A tryptophan exposed in a loop is the most distinctive feature of this binding site. It belongs to a 4Fe-4S ferredoxin-type domain-containing protein from Bacteria, a kind of domain whose cysteines typically hold iron-sulfur clusters. The binder was a nanobody of 126 residues. Structures and outcomes alike are computed here, not measured, and whether any of these designs really binds is unknown.

Target sequence: MKRLYYDIEKCMACKTCEIACCVGHSLSKDIMKAIFEEPLSLPRIKVKEKGQKPHPMSCRHCDEPRCVMACMTGCLSKDKKTSLVLIDKNRCVGCWMCVMVCPYAAIRPDQKTKIPVRCDMCKDLDMPQCVKSCPTQAIIWCEEEELAKK

Starting design: QVQLQESGGGLVAAGGSLRLSCAASGNISKDSMYGWYRQAPGKERELVASIMYDGRTPYADSVKGRFTISRDNAKNTVYLAMASLKPEDTAVYYCAALDLDYDYDYKSYEPLGFYWGQGTQVTVSS

The predicted pose of the binder on its target:
């Protein structure tokens, strides 16, 4: 599957990727309208700055996802066809176990919806909006084999 | 930045009790979530108890009714009281913290980072 890869040396910590992610997951898909939505669209990619160089981080769609293993209701699952971690929001009970167990701290608890917020690889869009928006191309969307061309 | 130090492990007879402590130091939010994990030889590390930012304390089925997680915010310390210990509870126990802070820009909690302690051995003899 294609995944997101990060070139930390190119990241300027501008957070354009966060904004593009919010807008791409909003109802309106328009920044001027999205800021008035209720609930607000939250970023699923974040620039992490604590303890090291700033770098973007989002859900890795792990091959052995700890969040799926910790989910008591089975609302999170690993899709065999796409290799994405998917959510069935109707099964979620808001226990936040997935937030606790994520080794990348990539899952945000949303108190308003009581549903965890995480990257879905923009599966309902043409491409990841964070990749499209990054001004330095610090976020790469490719197959692992293609990283050898770096 | 954040350091976790476990203590209180040791050798105990089956049916006995132990109390583990985890002292957190460094710049960590008071809204952070904590968990106790364990790893038995040849097995993967598993979450056995956690304390959420809203005070809820979920437990793994294997330890429900026997283990109690708690925290003392004044000391930045998390405890695991373990009772009715079984040989199956023999493992290295790790404290973990998810640094979670309120993000005023998005009016929501943001996980900032995940941290592990060094681990403390608990051995339960038959």
């Amino acid at each position: 599957m294609k995944r997101l890869y990060y070139d930390i040396e190119k990241c300027m910590a501008c957070k354009t990727c966060e904004i593009a992610c919010c807008v791409g997951h909003s109802l309106s898909k328009d920044i001027m309208k999205a800021i008035f939505e209720e609930p607000l669209s939250l970023p699923r990619i974040k620039v992490k700055e604590k303890g090291q160089k700033p770098h973007p981080m989002s859900c890795r769609h792990c091959d052995e996802p700890r969040c799926v293993m910790a989910c008591m209701t089975g609302c999170l699952s690993k899709d065999k066809k796409t290799s994405l971690v998917l959510i069935d929001k109707n099964r979620c009970v808001g226990c936040w176990m997935c937030v606790m167990v994520c080794p990348y701290a990539a899952i945000r608890p949303d108190q308003k919806t009581k549903i965890p917020v995480r990257c879905d690889m923009c599966k309902d869009l043409d491409m990841p909006q964070c990749v499209k928006s990054c001004p330095t191309q610090a976020i790469i969307w490719c197959e692992e084999e293609e990283l050898a061309k770096k | 930045q954040v350091q976790l130090q476990e203590s209180g492990g040791g050798l105990v007879a089956a049916g006995g009790s132990l109390r583990l402590s985890c002292a957190a130091s460094g710049n960590i939010s008071k809204d952070s979530m904590y968990g106790w994990y364990r790893q038995a030889p040849g097995k993967e590390r598993e979450l056995v108890a956690s304390i959420m930012y809203d005070g809820r304390t979920p437990y793994a089925d294997s330890v429900k009714g026997r283990f109690t997680i708690s925290r003392d915010n004044a000391k930045n310390t998390v405890y695991l009281a373990m009772a009715s210990l079984k040989p199956e509870d023999t493992a290295v126990y790790y404290c973990a913290a998810l640094d979670l802070d309120y993000d005023y820009d998005y009016k929501s909690y943001e996980p900032l980072g995940f941290y592990w302690g060094q681990g403390t051995q608990v051995t339960v003899s038959s």

Residues are numbered sequentially along each chain, not by an antibody scheme. The target's tryptophan is Trp96. Around it lay nonpolar residues such as Met97, Val99 and Met100, and beyond them a basic stretch with Lys46, Lys48, Lys50 and Arg108. In the starting model, the binder's CDR2 covered the tryptophan, while its long CDR3 ran along the basic stretch. Each step below was compared with the best design so far.

Adding p.Ser50Trp+p.Leu98Tyr+p.Ser108Asp to the binder was predicted to make binding weaker, so the starting design stayed in place. In CDR2, Ser50 had only grazed the target's Met97 and Met100. In CDR3, Leu98 had lain against Val99, Met100 and Ala105, and Ser108 had touched Leu42 and hydrogen-bonded to Arg108. The variant's own placement could not be modelled reliably. Tyrosine's larger, more polar side chain may have suited Leu98's nonpolar surroundings poorly, but the three edits were not separated.

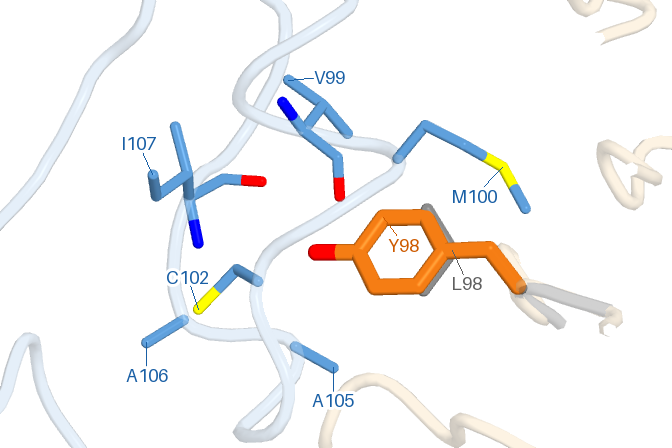
Binder edit p.Leu98Tyr, laid onto the earlier design's pose, with the old side chain in gray, the new one in orange and target residues including Val99, Met100 and Ala105 in blue. In every panel, a dashed line is a polar contact in that particular model; the discussion ignores those that don't recur across predictions.

In the p.Tyr34Trp+p.Ser50Tyr+p.Gly113Leu variant, the interaction with the target was predicted to be weakened, and the starting design was kept. All three binder positions had made only light contact: Tyr34 in CDR1 with Met100, Ser50 with Met97 and Met100, and Gly113 in CDR3 with Ala105. Each edit brought in a larger side chain, so crowding is a possible cause. Without a dependable model of the variant, it remains a guess.

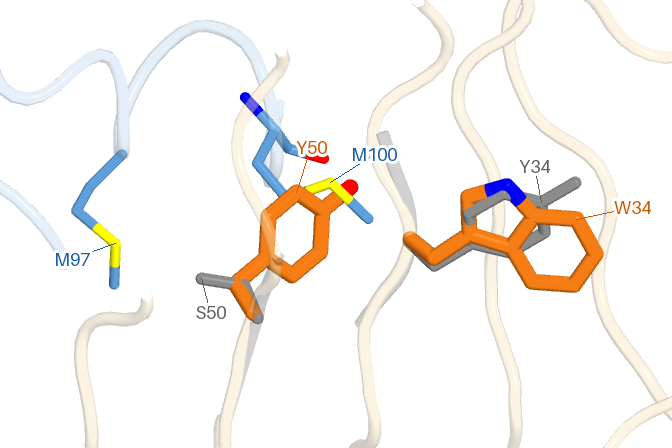
Binder edits p.Ser50Tyr and p.Tyr34Trp, laid onto the earlier design's pose, near the target's Met97 and Met100.

The p.Met33Asn+p.Tyr53Ser variant was compared with the best design so far, and its predicted binding was judged worse. The starting design therefore remained the reference. Met33, in CDR1, had rested on the target's Met100. Tyr53, in CDR2, had hydrogen-bonded to Trp96 and also lain against Pro109 and Gln111. No trustworthy pose emerged for the variant. Polar asparagine is a poorer match than methionine for nonpolar Met100, which may have contributed.

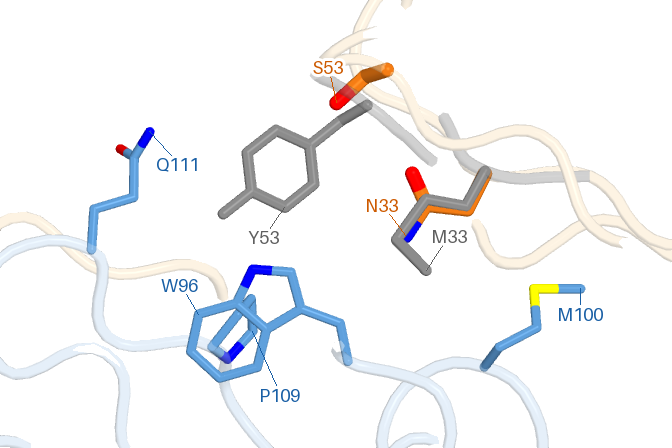
Binder edits p.Tyr53Ser and p.Met33Asn, laid onto the earlier design's pose, near the target's Trp96, Met100, Pro109 and Gln111.

The predicted grip of the p.Pro58Val+p.Pro111Leu variant on the target was looser than before, and neither edit was carried forward. Pro58, in CDR2, had sat against Met97. Pro111, in CDR3, had made a hydrogen bond from its backbone to Lys48 while its side chain met Ala105 and Arg108. Both replacements were also nonpolar, so a change in polarity does not explain the loss. With the variant's pose uncertain, the cause stayed open.

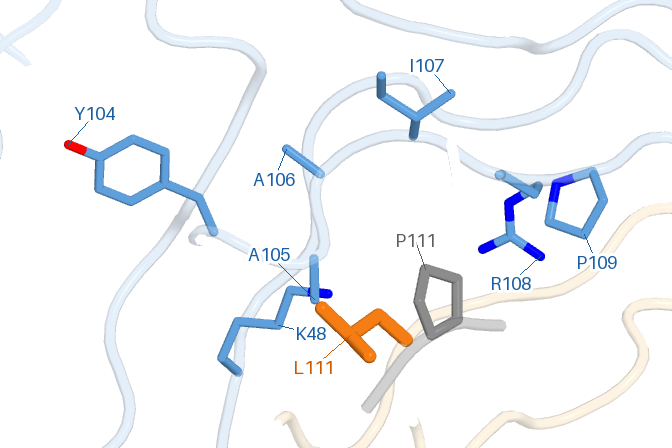
Binder edit p.Pro111Leu, laid onto the earlier design's pose, near target residues including Lys48, Ala105 and Arg108.

Note on p.Tyr53Ile+p.Tyr106Trp: predicted binding stayed about where it was, and the starting design was retained. Ile53 kept its contact with the target's Gln111 but gave up those with Trp96 and Pro109. In CDR3, Tyr106 had met Cys22, Leu42 and Pro43; Trp106 kept Cys22 and Pro43, exchanged Leu42 for Leu40, and added a hydrogen bond to Glu18. Elsewhere, the backbone hydrogen bonds from Asn27 to Lys50 and from Tyr109 to Arg108 disappeared. Gains and losses may simply have offset each other.

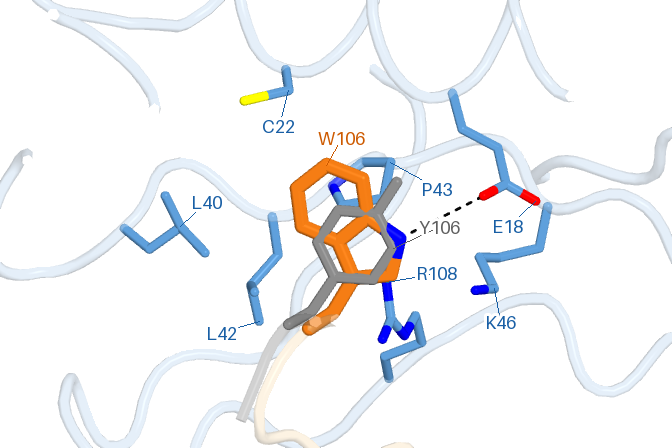
Binder edit p.Tyr106Trp near target residues including Glu18, Cys22, Leu40 and Pro43.

When p.Pro111Leu+p.Leu112Ser was introduced into the binder, predicted binding to the target weakened, so the starting design stood. Pro111 had supplied the backbone hydrogen bond to Lys48 and the contacts with Ala105 and Arg108, whereas its CDR3 neighbor Leu112 had only brushed Lys48 and Lys50. The variant could not be placed with confidence. Pro111 had more contacts to lose, which makes it the likelier weak point, though this step did not isolate it.

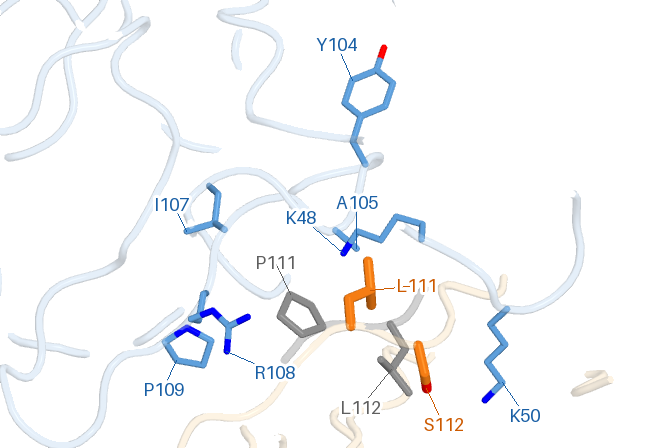
Binder edits p.Pro111Leu and p.Leu112Ser, laid onto the earlier design's pose, near target residues including Lys48, Lys50 and Ala105.

Adding p.Ala96Val+p.Pro111Gly was expected to make binding weaker, and the starting design was kept. Ala96, at the beginning of CDR3, had lightly touched the target's Met100. At position 111, glycine has no side chain to replace proline's nonpolar contact with Ala105, a plausible reason for the loss. The variant's pose was again unreliable, and the effect of valine at 96 was not tested separately.

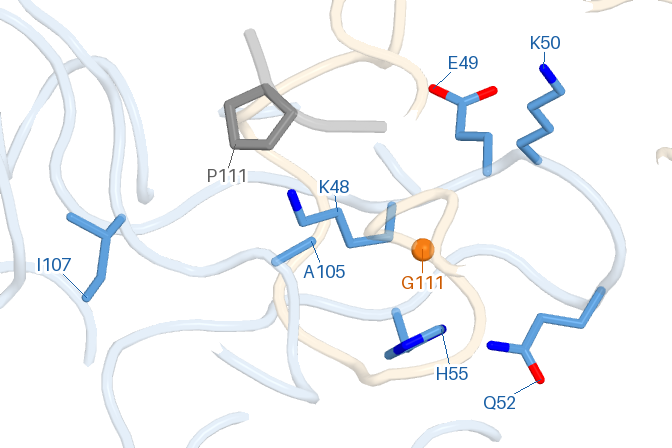
Binder edit p.Pro111Gly, laid onto the earlier design's pose, near target residues including Lys48, Ala105 and Ile107.

In the p.Tyr109Phe+p.Pro111Val variant, the interaction with the target was predicted to be weakened, leaving the starting design in place. Tyr109, in CDR3, had hydrogen-bonded through its backbone to Arg108 and lain against Gln111. Phenylalanine lacks tyrosine's hydroxyl group, but that backbone bond did not depend on it. Valine at 111 was still nonpolar. With no confident placement for the variant, the old contacts alone do not explain the result.

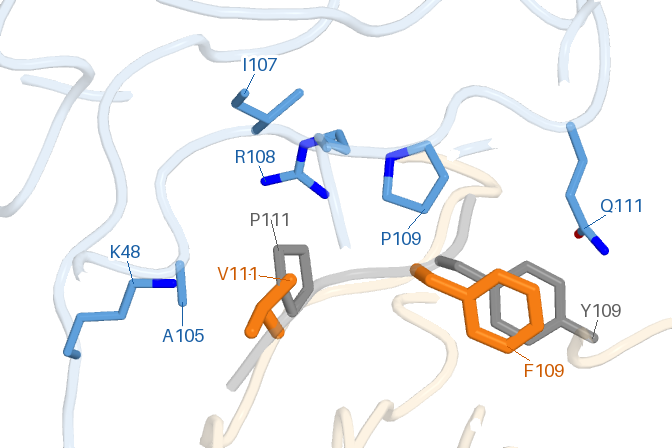
Binder edits p.Pro111Val and p.Tyr109Phe near target residues including Lys48, Ala105, Arg108 and Gln111.

The p.Glu110Tyr+p.Phe114Met variant was compared with the best design so far, and its predicted binding was judged far better. Both edits were carried forward. In CDR3, Glu110 had formed a salt bridge with the target's Lys46; Tyr110 gave that up but lay against both Lys46 and Arg108. Met114 settled on Met100, which Phe114 had only grazed. Tyrosine's broad aromatic face may have suited the long basic side chains, but credit cannot be divided between the two edits.

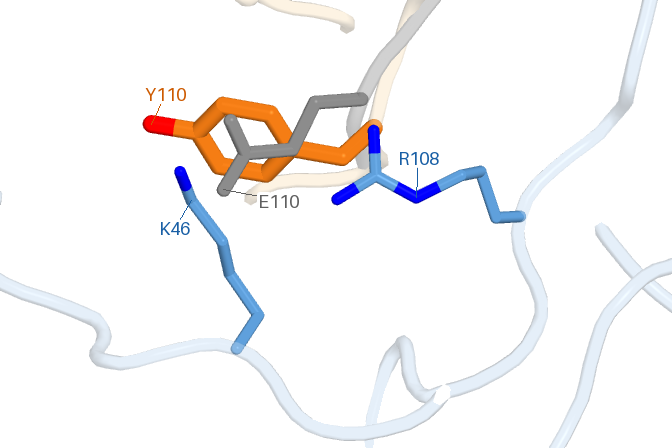
Binder edit p.Glu110Tyr near the target's Lys46 and Arg108.

The predicted grip of the p.Ser50Ile+p.Met52Thr+p.Tyr59Trp variant was tighter than before, and this became the best design so far. All three edits lay in CDR2. Ser50 had only touched Met97, while Ile50 lay against Trp96, Met97 and Met100. Thr52 kept Met52's contact with Trp96 but lost the one with Cys95, and Trp59 still made only light contact. Nearby, the binder's Asp54 gained a salt bridge with Lys114. The nonpolar side chain at 50 matches its nonpolar surroundings, a likely but unisolated contribution.

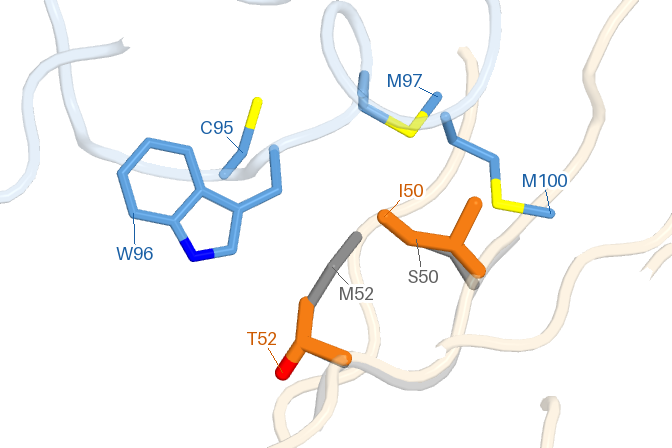
Binder edits p.Met52Thr and p.Ser50Ile near the target's Cys95, Trp96, Met97 and Met100.

Note on p.Tyr53Ser+p.Lys107Asp: predicted binding stayed put, and the edits were not carried forward. Ser53 lost Tyr53's contacts with Trp96 and Pro109 and barely reached Gln111. In CDR3, Asp107 formed a salt bridge with the target's Lys112, while the existing one between the binder's Asp99 and Lys50 was lost. That exchange of one charge pair for another may help explain the even result.

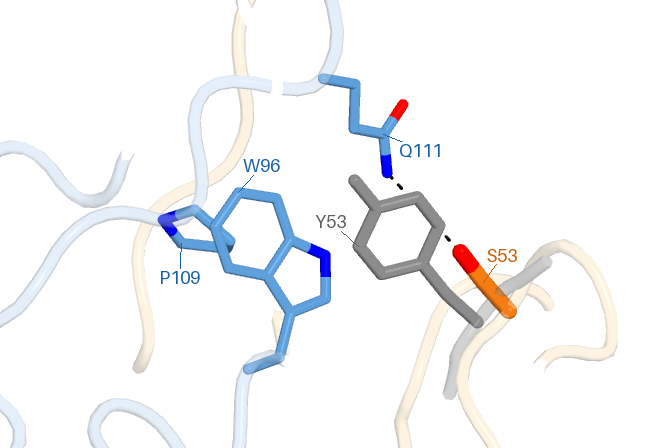
Binder edit p.Tyr53Ser near the target's Trp96, Pro109 and Gln111.

When p.Leu112Gly+p.Gly113Asp was introduced, predicted binding to the target improved, and both edits were carried forward. Leu112 had lightly touched Lys48, Lys50 and Ala105; Gly112 kept faint contact with Lys48 and Ala105. Asp113 had no steady contact at all. Elsewhere, Met33 reached Val99 and Leu100 reached Pro109, but Asp99 lost its salt bridge with Lys50 and Asp103 came close to the like-charged Glu18. These contacts do not clearly explain the gain.

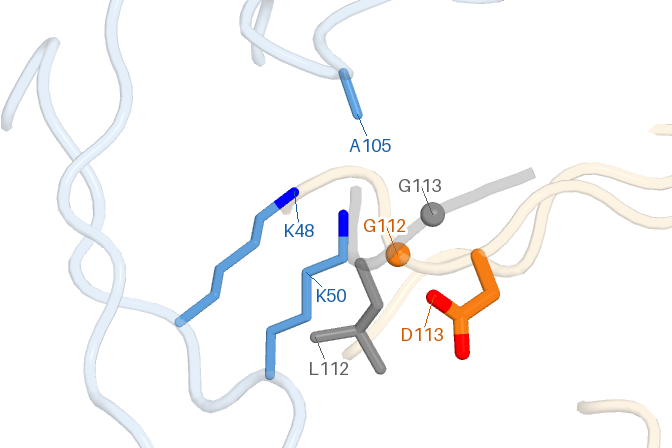
Binder edits p.Leu112Gly and p.Gly113Asp near the target's Lys48, Lys50 and Ala105.

Adding p.Met33Ile+p.Tyr106Asn was predicted to make binding weaker, so the best design so far was unchanged. Ile33 kept Met33's contacts with Trp96 and Met100 but lost Val99. Asn106 kept Pro43 and gained Leu42, but no longer met Cys22. Asparagine is smaller and more polar than tyrosine and not aromatic, so it may have filled this mostly nonpolar pocket less well.

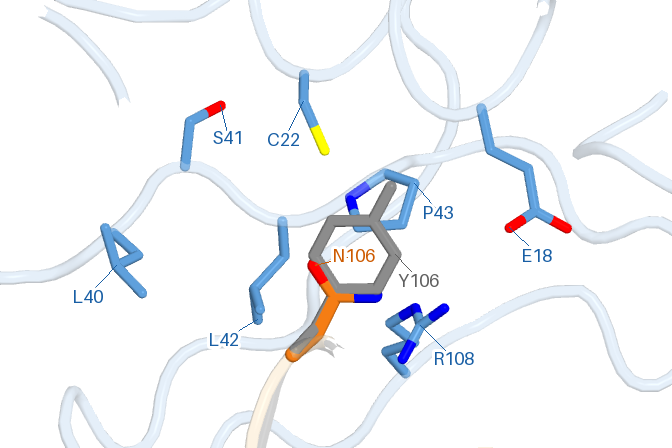
Binder edit p.Tyr106Asn near target residues including Cys22, Leu42 and Pro43.

In the p.Thr52Gln+p.Pro111Leu variant, the interaction with the target was predicted to be greatly weakened, and neither edit was kept. Gln52 still lay against Trp96 and even added a hydrogen bond to the backbone of Gly94. Leu111, however, lost the backbone hydrogen bond to Lys48 and exchanged Ile107 for Pro109, while Tyr110 moved off Lys48. Losing that anchor at 111 is the more plausible cause, though the edits came together.

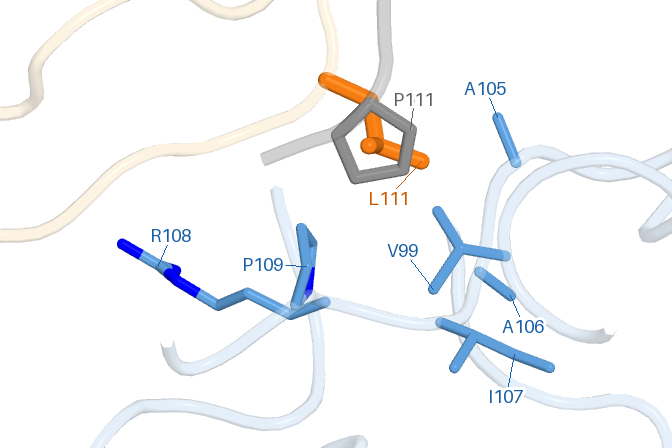
Binder edit p.Pro111Leu near target residues including Ala105, Ile107 and Pro109.

The p.Ile50Ser+p.Lys107Asn+p.Tyr110Glu variant was compared with the best design so far, and its predicted binding was judged worse. Ser50 barely touched Cys95 and Met97, having lost Ile50's broad nonpolar contact. Asn107 gained a backbone hydrogen bond to Gln111. Glu110 made salt bridges with Lys46 and Arg108 but lost Tyr110's contact with Lys48. The new charge pairs evidently did not make up for everything lost, although no single edit can be blamed.

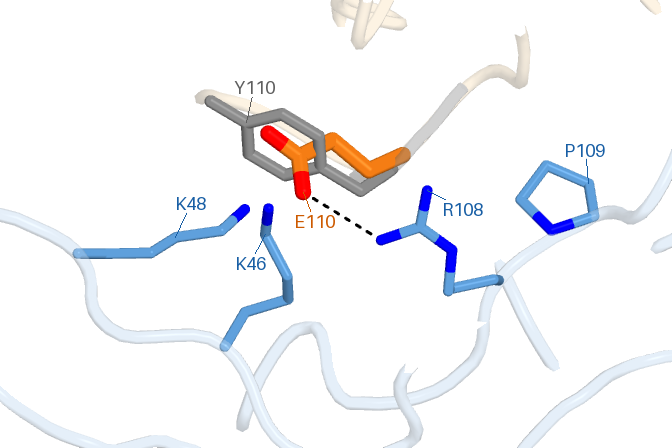
Binder edit p.Tyr110Glu near the target's Lys46, Lys48, Arg108 and Pro109.

The best design overall was therefore the one carrying p.Leu112Gly+p.Gly113Asp on top of the earlier accepted edits, with predicted binding far better than the starting design's.

Final design: QVQLQESGGGLVAAGGSLRLSCAASGNISKDSMYGWYRQAPGKERELVAIITYDGRTPWADSVKGRFTISRDNAKNTVYLAMASLKPEDTAVYYCAALDLDYDYDYKSYYPGDMYWGQGTQVTVSS

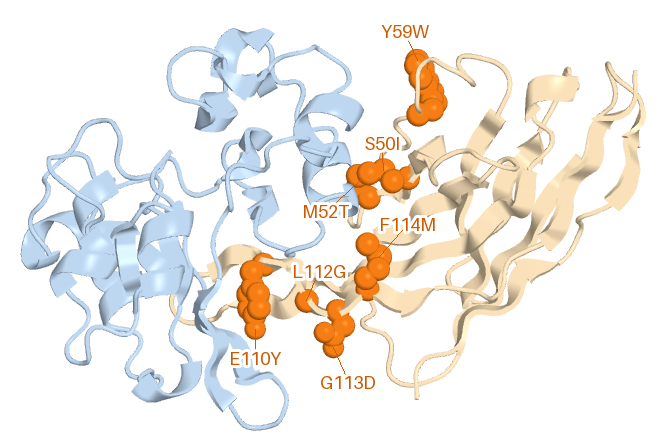
The whole final complex, with the target in pale blue, the binder in pale orange and the side chains that differ from the start shown as orange spheres.

For this target, the predictions favor a nonpolar center flanked by aromatic and charged contacts. Around Trp96, Met97 and Met100, they favor a compact nonpolar side chain at binder position 50: isoleucine was part of a gain and serine part of a loss, while tryptophan and tyrosine appeared only in weaker combinations. Met33 and Leu98 serve the same nonpolar surface, and every combination that replaced either was weaker.

Along the basic stretch, tyrosine at 110 looks better than glutamate, since exchanges in both directions agreed, though always with other edits. Acidic residues still have a place where they meet a basic partner, as Asp54 does with Lys114 and Asp103 with Lys46 and Arg108. Glu18 is a reason for caution about negative charge near Asp103.

At 106, an aromatic side chain seems preferable: tryptophan held steady in its pair, while asparagine was in a weaker one. Pro111 is best left alone, as leucine, glycine and valine all came with losses, though never tested singly. Position 53 looks more forgiving, since isoleucine and serine each appeared in a variant that held steady, although serine alongside p.Met33Asn did not. The gain with glycine at 112 and aspartate at 113 is worth keeping, but its cause remains unclear.